The target is a lipoprotein antigen from Actinomycetota. Its binding site is mainly a face of beta strands bordered by loops, and the binder is a 118-residue nanobody.

Target sequence: MNIRIVLLAAASAAALTACGSQEPALGTRTAQVSVNGQQTAKIPVECSQAGWTWLISDFGEKTPGFSASVSTGDNVAAHSVEIRDLEGFTGAFWEGTVGDGKAVINDSIIKITGTAKGSFADNPTEAAEAKYEITTTC

Starting nanobody: EVQLVESGGGLVQPGGSLRLSCAASGFTVSSHYKSWVRQAPGKGLEWIGRIDTKGNQEYNPSLQSLVTISRDNSKNTLYLQMNSLRAEDTATYYCARELGDRYAVRVWGQGTTVTVSS

Folding the sequences together gives this model.
């Protein structure tokens, strides 16, 4: 560093620094979630496929985090969304039971929007709804 | 350590009945909302129903005539009774622990597979 060869590391360090804030593995897929218009940072996700259905989840299914299931192919649809302490909200959409969800796929970007039922952390005994949007590239 | 282990799956004929079990360890089964979720082959996740800490039950309206959730606190076990099974009930069934009254689940079992076929 106190040597004149400092310039050799600058470009490489900048590239690694851009990837290092979340420390996800290279090639790790990410998602962003908004809750009532408040957007999260990028969340590393795992995408697994069974037939025409994608299961999208954060690694380790931790809190905070989310999970979703969508079908692709002929009929693109959202089937479930779980939000675990994102922007203070915990809740879910379950097709046919609570909340609602729609999914669209454009240019390999999956976007899931709807309403989840649950509660906010600062008012946990009061039932609440939140609008959500999930965007990911599986 | 918190674990949920499902059992009781298998092959059953249409119109048959089956009771699934979910043995809980590392926590008391009555201390959290407990739910059943299923995934049919090539389908999304479907929430079946839940039992709260007081023993009250809530069901997916499309399934409520076919299923009953119960628990046995002395065995630390959750049950899913399924009746009048149809081919579309073929799925992997999971028990789960919800985060309070929020429909979001935090702990999943490994699942048990039910196949409804003649």
């Amino acid at each position: 560093m106190n040597i004149r060869i400092v310039l050799l590391a600058a470009a490489s360090a900048a590239a690694l620094t851009a990837c290092g804030s979340q420390e996800p593995a290279l090639g790790t897929r990410t998602a962003q979630v908004s809750v009532n218009g408040q957007q999260t940072a990028k969340i590393p996700v795992e995408c697994s496929q069974a037939g025409w259905t994608w299961l999208i989840s954060d690694f380790g299914e931790k809190t905070p985090g989310f999970s979703a299931s969508v079908s692709t192919g002929d009929n693109v649809a959202a089937h479930s969304v779980e939000i675990r302490d994102l922007e203070g909200f915990t809740g879910a959409f379950w097709e046919g039971t609570v909340g609602d969800g729609k999914a669209v796929i454009n240019d390999s970007i999956i976007k899931i929007t709807g309403t989840a039922k649950g509660s906010f952390a600062d008012n946990p005994t009061e039932a609440a709804e939140a609008k959500y949007e999930i965007t990911t590239t599986c | 350590e918190v674990q949920l282990v499902e059992s009781g799956g298998g092959l059953v004929q249409p119109g048959g009945s089956l009771r699934l079990s979910c043995a809980a360890s590392g926590f008391t089964v009555s201390s959290h909302y407990k739910s059943w979720v299923r995934q049919a082959p090539g389908k999304g996740l479907e929430w079946i129903g839940r039992i709260d800490t007081k023993g009250n039950q809530e069901y997916n309206p499309s399934l409520q005539s076919l299923v009953t959730i119960s628990r046995d606190n002395s065995k630390n076990t959750l049950y899913l009774q399924m009746n009048s099974l149809r081919a579309e009930d073929t799925a992997t069934y999971y028990c789960a622990r919800e985060l309070g009254d929020r429909y979001a689940v935090r702990v999943w079992g490994q699942g048990t597979t039910v196949t409804v076929s003649s």

Numbering is sequential along each chain and follows no antibody scheme. All structures and binding effects here are computed estimates, untested by experiment.

At the start, the nanobody's framework residues V37, L45 and W47 gather around target W94. In its CDR3 loop, L99 rests against target R84 and T90, R102 meets T90 and S119, and the backbones of Y103 and V105 hydrogen-bond to W94 and E82, respectively. Each round makes one edit to the parent, the best design so far.

## Round 1: position 105

Does V to M at position 105 help or hurt?

Prediction: It helps. Methionine keeps the backbone hydrogen bond to target E82 and adds packing against E82 and W94. Its longer, flexible side chain probably reaches surface that valine cannot. M105 is carried forward.

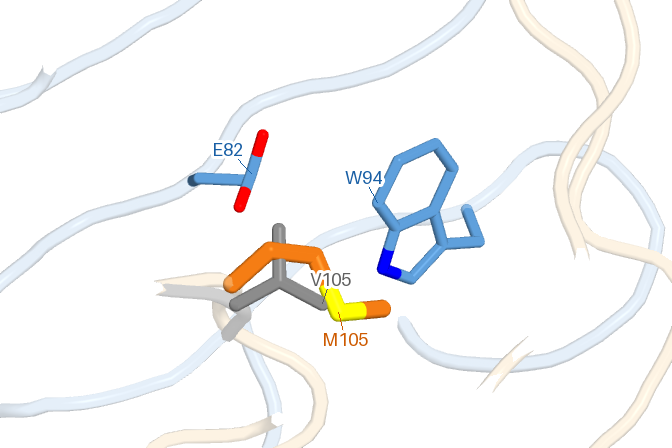
V to M at position 105, with the old side chain gray, the new one orange, and target E82 and W94 blue. The close-ups each come from a single predicted structure, whose polar contacts are dashed; some don't hold up in repeat predictions, and the text doesn't count them.

## Round 2: position 103

What's the binding verdict on Y to R at position 103?

Prediction: Unfavorable, with much weaker binding. Tyrosine lies against target V98 while its backbone bonds to W94. The arginine variant cannot be placed reliably, so its contacts are unknown, but a charged side chain may suit this nonpolar patch poorly. Y103 stays.

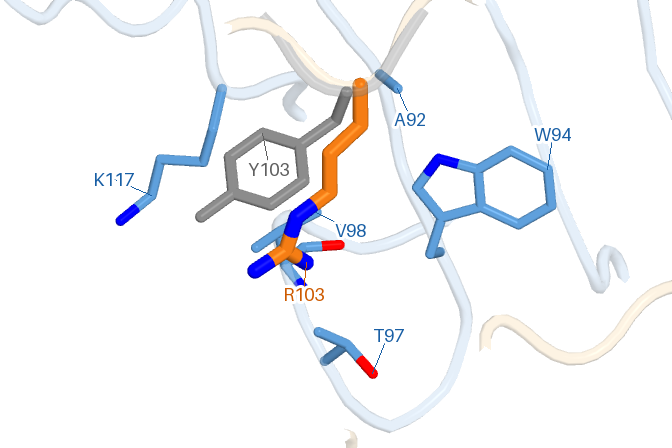
Y to R at position 103, overlaid on the parent's pose near target W94, V98 and K117.

## Round 3: position 102

Would R to K at position 102 tighten or loosen the grip on the target?

Prediction: Tighten it considerably. Both residues touch target T90 and hydrogen-bond to S119. Lysine gives up arginine's hydrogen bond to T90 and gains one to the backbone of P124. Since both are positive, the advantage probably lies in how lysine's compact tip fits. K102 joins the parent.

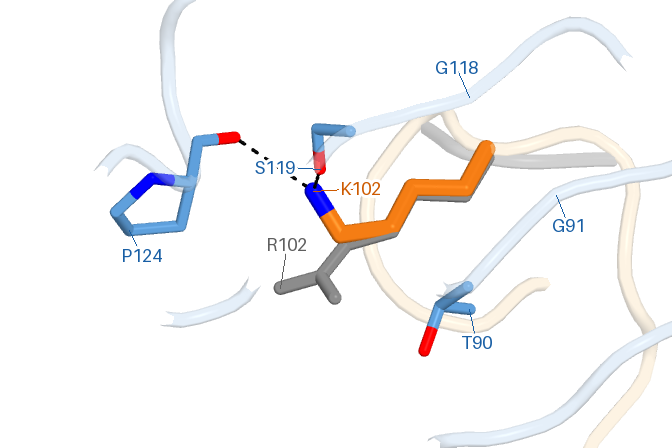
R to K at position 102, beside target T90, S119 and P124.

## Round 4: position 102

Does K to S at position 102 improve binding?

Prediction: No, it makes binding worse. Serine still touches target T90 but appears too short for the hydrogen bonds to S119 and P124. Binder L45 also loses its backbone bond to target S69. K102 stays.

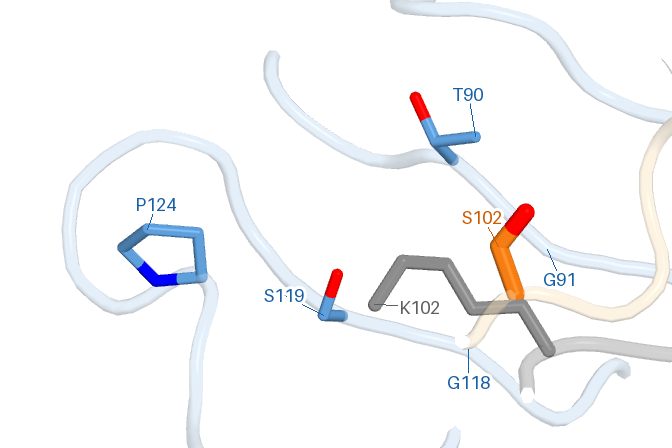
K to S at position 102, with target T90, S119 and P124.

## Round 5: position 103

Would passing over Y to W at position 103 mean missing a better binder?

Prediction: No, it binds about the same. Tryptophan preserves tyrosine's contacts and adds packing against target W94 and K117. Binder L45, however, loses contact with W94, which may cancel the gain. The parent keeps Y103.

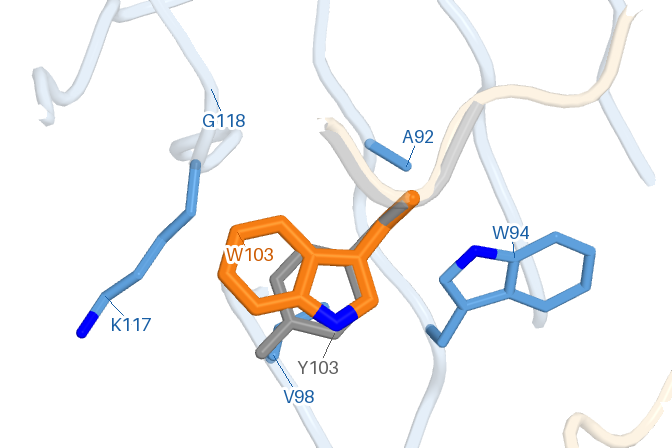
Y to W at position 103, near target W94, V98 and K117.

## Round 6: position 106

Relative to the parent, does R to E at position 106 give a tighter or a looser binder?

Prediction: Tighter. This CDR3 arginine only grazes target E61 and T63, and glutamate makes no lasting contact, so the contacts do not explain the gain. Longer-range electrostatics or loop shape could be involved. E106 is carried forward.

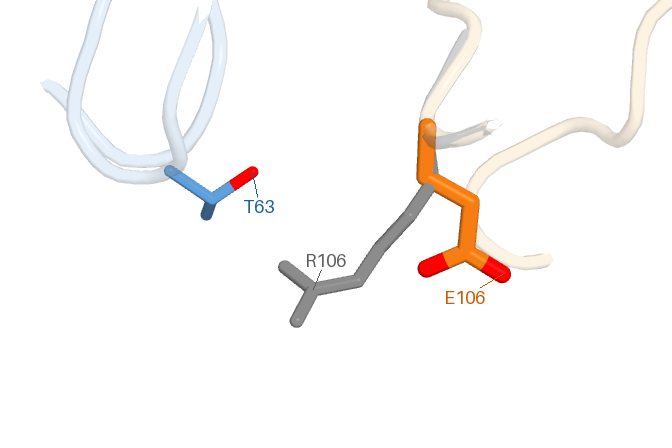
R to E at position 106, with target T63.

## Round 7: position 104

Does A to Y at position 104 help or hurt?

Prediction: It hurts. This CDR3 alanine sits lightly over the target strands carrying E82 to R84 and T90 to A92. Tyrosine presses against E82, I83 and R84, but binder L99 loses contact with target T90, suggesting that the ring displaces neighboring packing. A104 stays.

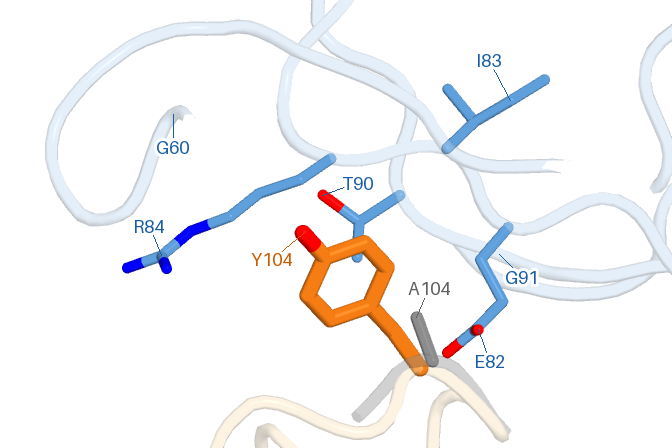
A to Y at position 104, beside target E82, I83, R84 and T90.

## Round 8: position 102

What's the verdict on K to E at position 102?

Prediction: Strongly unfavorable. Glutamate touches target T90 and G118 and hydrogen-bonds to S119, including its backbone, but the bond to P124 disappears. Unlike lysine's amine, a carboxylate cannot donate a hydrogen bond to a backbone carbonyl, and the reversed charge may add to the cost. K102 stays.

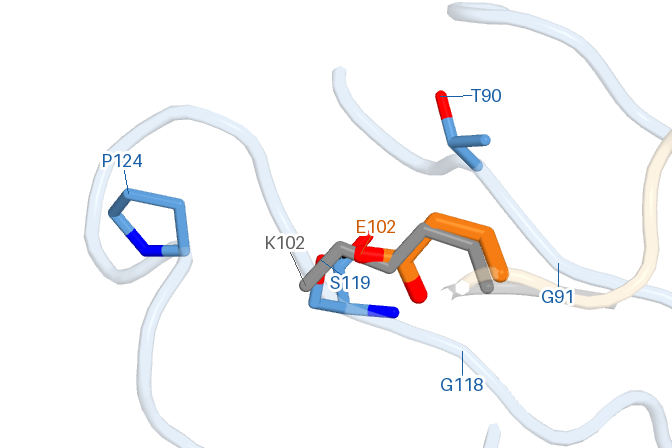
K to E at position 102, with target T90, G118, S119 and P124.

## Round 9: position 99

Would L to E at position 99 tighten or loosen the grip?

Prediction: Loosen it greatly. Leucine nestles against target R84 and T90, whereas glutamate only brushes T63 and T90 and forms no salt bridge with R84. Binder K102 also loses its packing against S119 and its bond to P124. This spot seems to reward nonpolar contact despite the nearby positive charge. L99 stays.

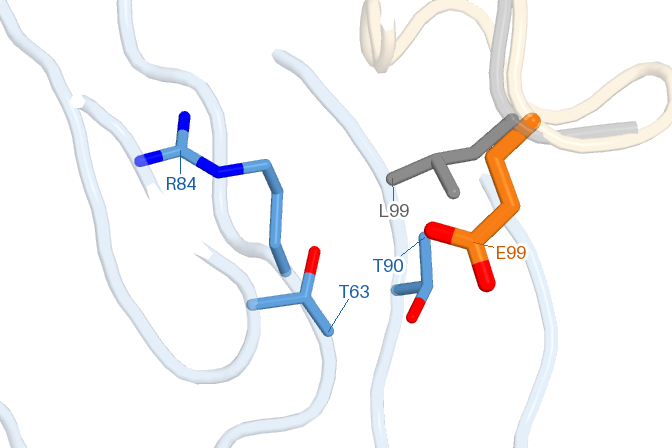
L to E at position 99, near target T63, R84 and T90.

## Round 10: position 103

Does Y to R at position 103 improve binding now that the parent carries K102 and E106?

Prediction: No, it makes binding much worse. The parent's tyrosine still engages target W94 and V98, and the arginine variant again has no dependable placement. Together with the tolerance for tryptophan, this suggests a preference for an aromatic ring. Y103 stays.

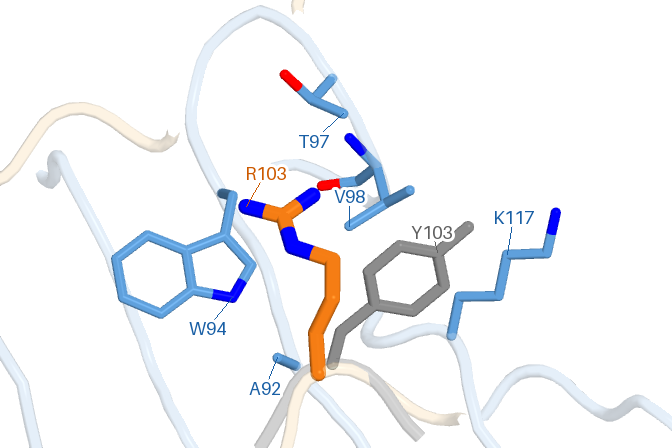
Y to R at position 103, overlaid on the parent's pose beside target W94, T97 and V98.

## Round 11: position 99

Would passing over L to S at position 99 mean missing a better binder?

Prediction: No, binding declines sharply. Leucine's packing against target R84 and T90 dwindles to a faint touch on T90. Serine is probably too small and polar to cover this surface. The parent keeps L99.

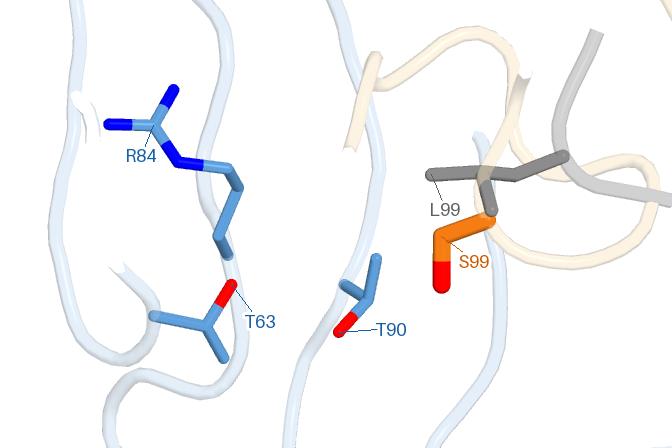
L to S at position 99, with target T63, R84 and T90.

## Round 12: position 102

Compared with the parent, is the variant with K to N at position 102 tighter or looser?

Prediction: Looser. Asparagine lies against target T90 and G118 but makes neither of lysine's hydrogen bonds to S119 and P124. Like serine, it can donate a hydrogen bond but seems to lack the reach. A new contact between binder Y103 and target K117 does not make up the difference. K102 stays.

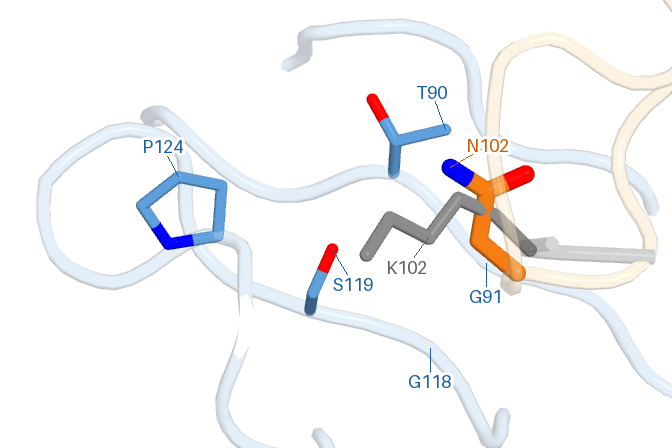
K to N at position 102, near target T90, G118, S119 and P124.

## Round 13: position 99

Does L to Q at position 99 help or hurt?

Prediction: It hurts. Glutamine holds the contact with target T90 but loses R84. Its polar amide is probably a poor substitute for leucine's branched hydrocarbon tip. L99 stays.

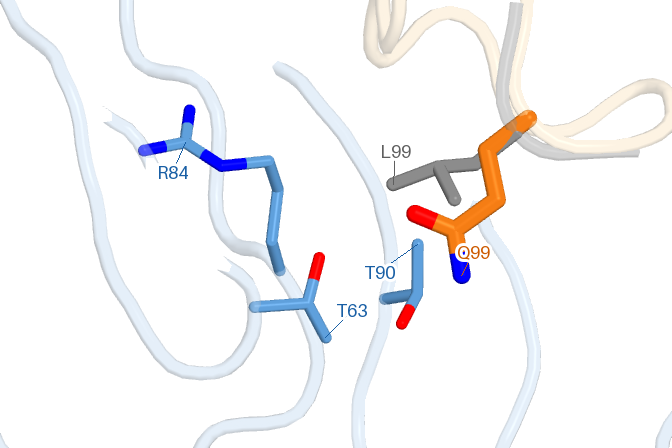
L to Q at position 99, beside target T63, R84 and T90.

## Round 14: position 104

What's the binding verdict on A to L at position 104?

Prediction: Unfavorable, by a wide margin. Where alanine skims both strands, leucine settles against target E82 alone. Binder L99 comes away from R84 and T90, and L45 loses its bond to S69, although W108 gains a backbone bond to target N2. As with tyrosine, extra bulk seems to disturb how the loop sits. A104 stays.

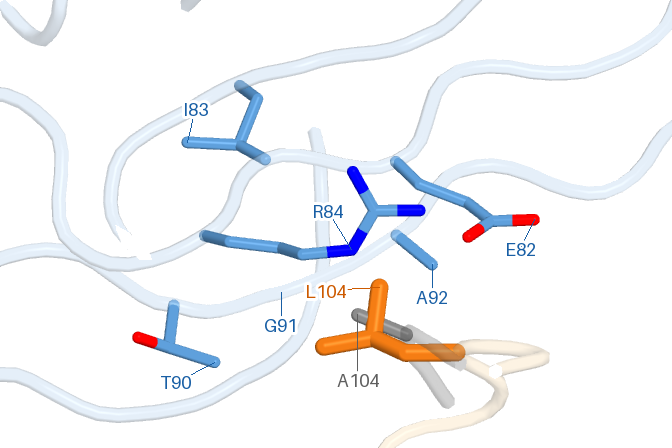
A to L at position 104, with target E82, R84, T90 and A92.

## Round 15: position 99

Would L to H at position 99 tighten or loosen the grip?

Prediction: Loosen it. Histidine retains packing against target R84 and T90 and adds T63, so lost contacts cannot explain the decline. Its flat, polar ring may match the surface less well than leucine does. L99 stays.

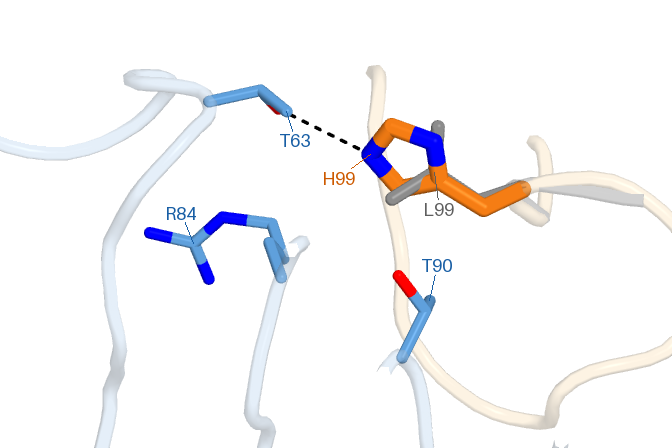
L to H at position 99, near target T63, R84 and T90.

## What the predictions favor

The highest-ranked design combines V to M at position 105, R to K at position 102 and R to E at position 106. It is predicted to bind far better than the start, with a confidently modeled interface.

Final nanobody: EVQLVESGGGLVQPGGSLRLSCAASGFTVSSHYKSWVRQAPGKGLEWIGRIDTKGNQEYNPSLQSLVTISRDNSKNTLYLQMNSLRAEDTATYYCARELGDKYAMEVWGQGTTVTVSS

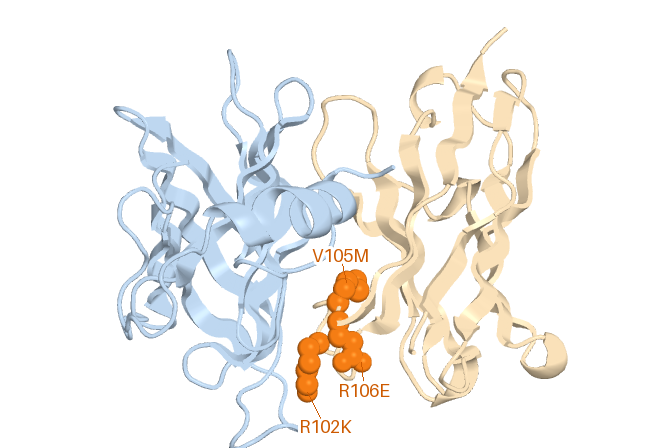
The final complex, with the target pale blue, the binder pale orange and the side chains that differ from the start as orange spheres.

In the models, framework and CDR3 share the interface. Binder V37, L45, W47 and M105 surround target W94 with nonpolar side chains, while the backbones of G42, L45, Y103 and M105 supply hydrogen bonds. The framework is never edited here, so its preferences remain open.

Within CDR3, the predictions favor nonpolar leucine at 99 against target R84 and T90, and lysine at 102, the only residue tried there that bonds to target P124. They also favor an aromatic ring at 103, small alanine at 104 and methionine over valine at 105. Glutamate outranks arginine at 106, though no direct contact accounts for it.

They argue against polar or charged replacements at 99, short or acidic side chains at 102, arginine at 102 or 103, and bulk at 104. Added contacts alone do not ensure better predicted binding, especially when neighboring residues lose theirs.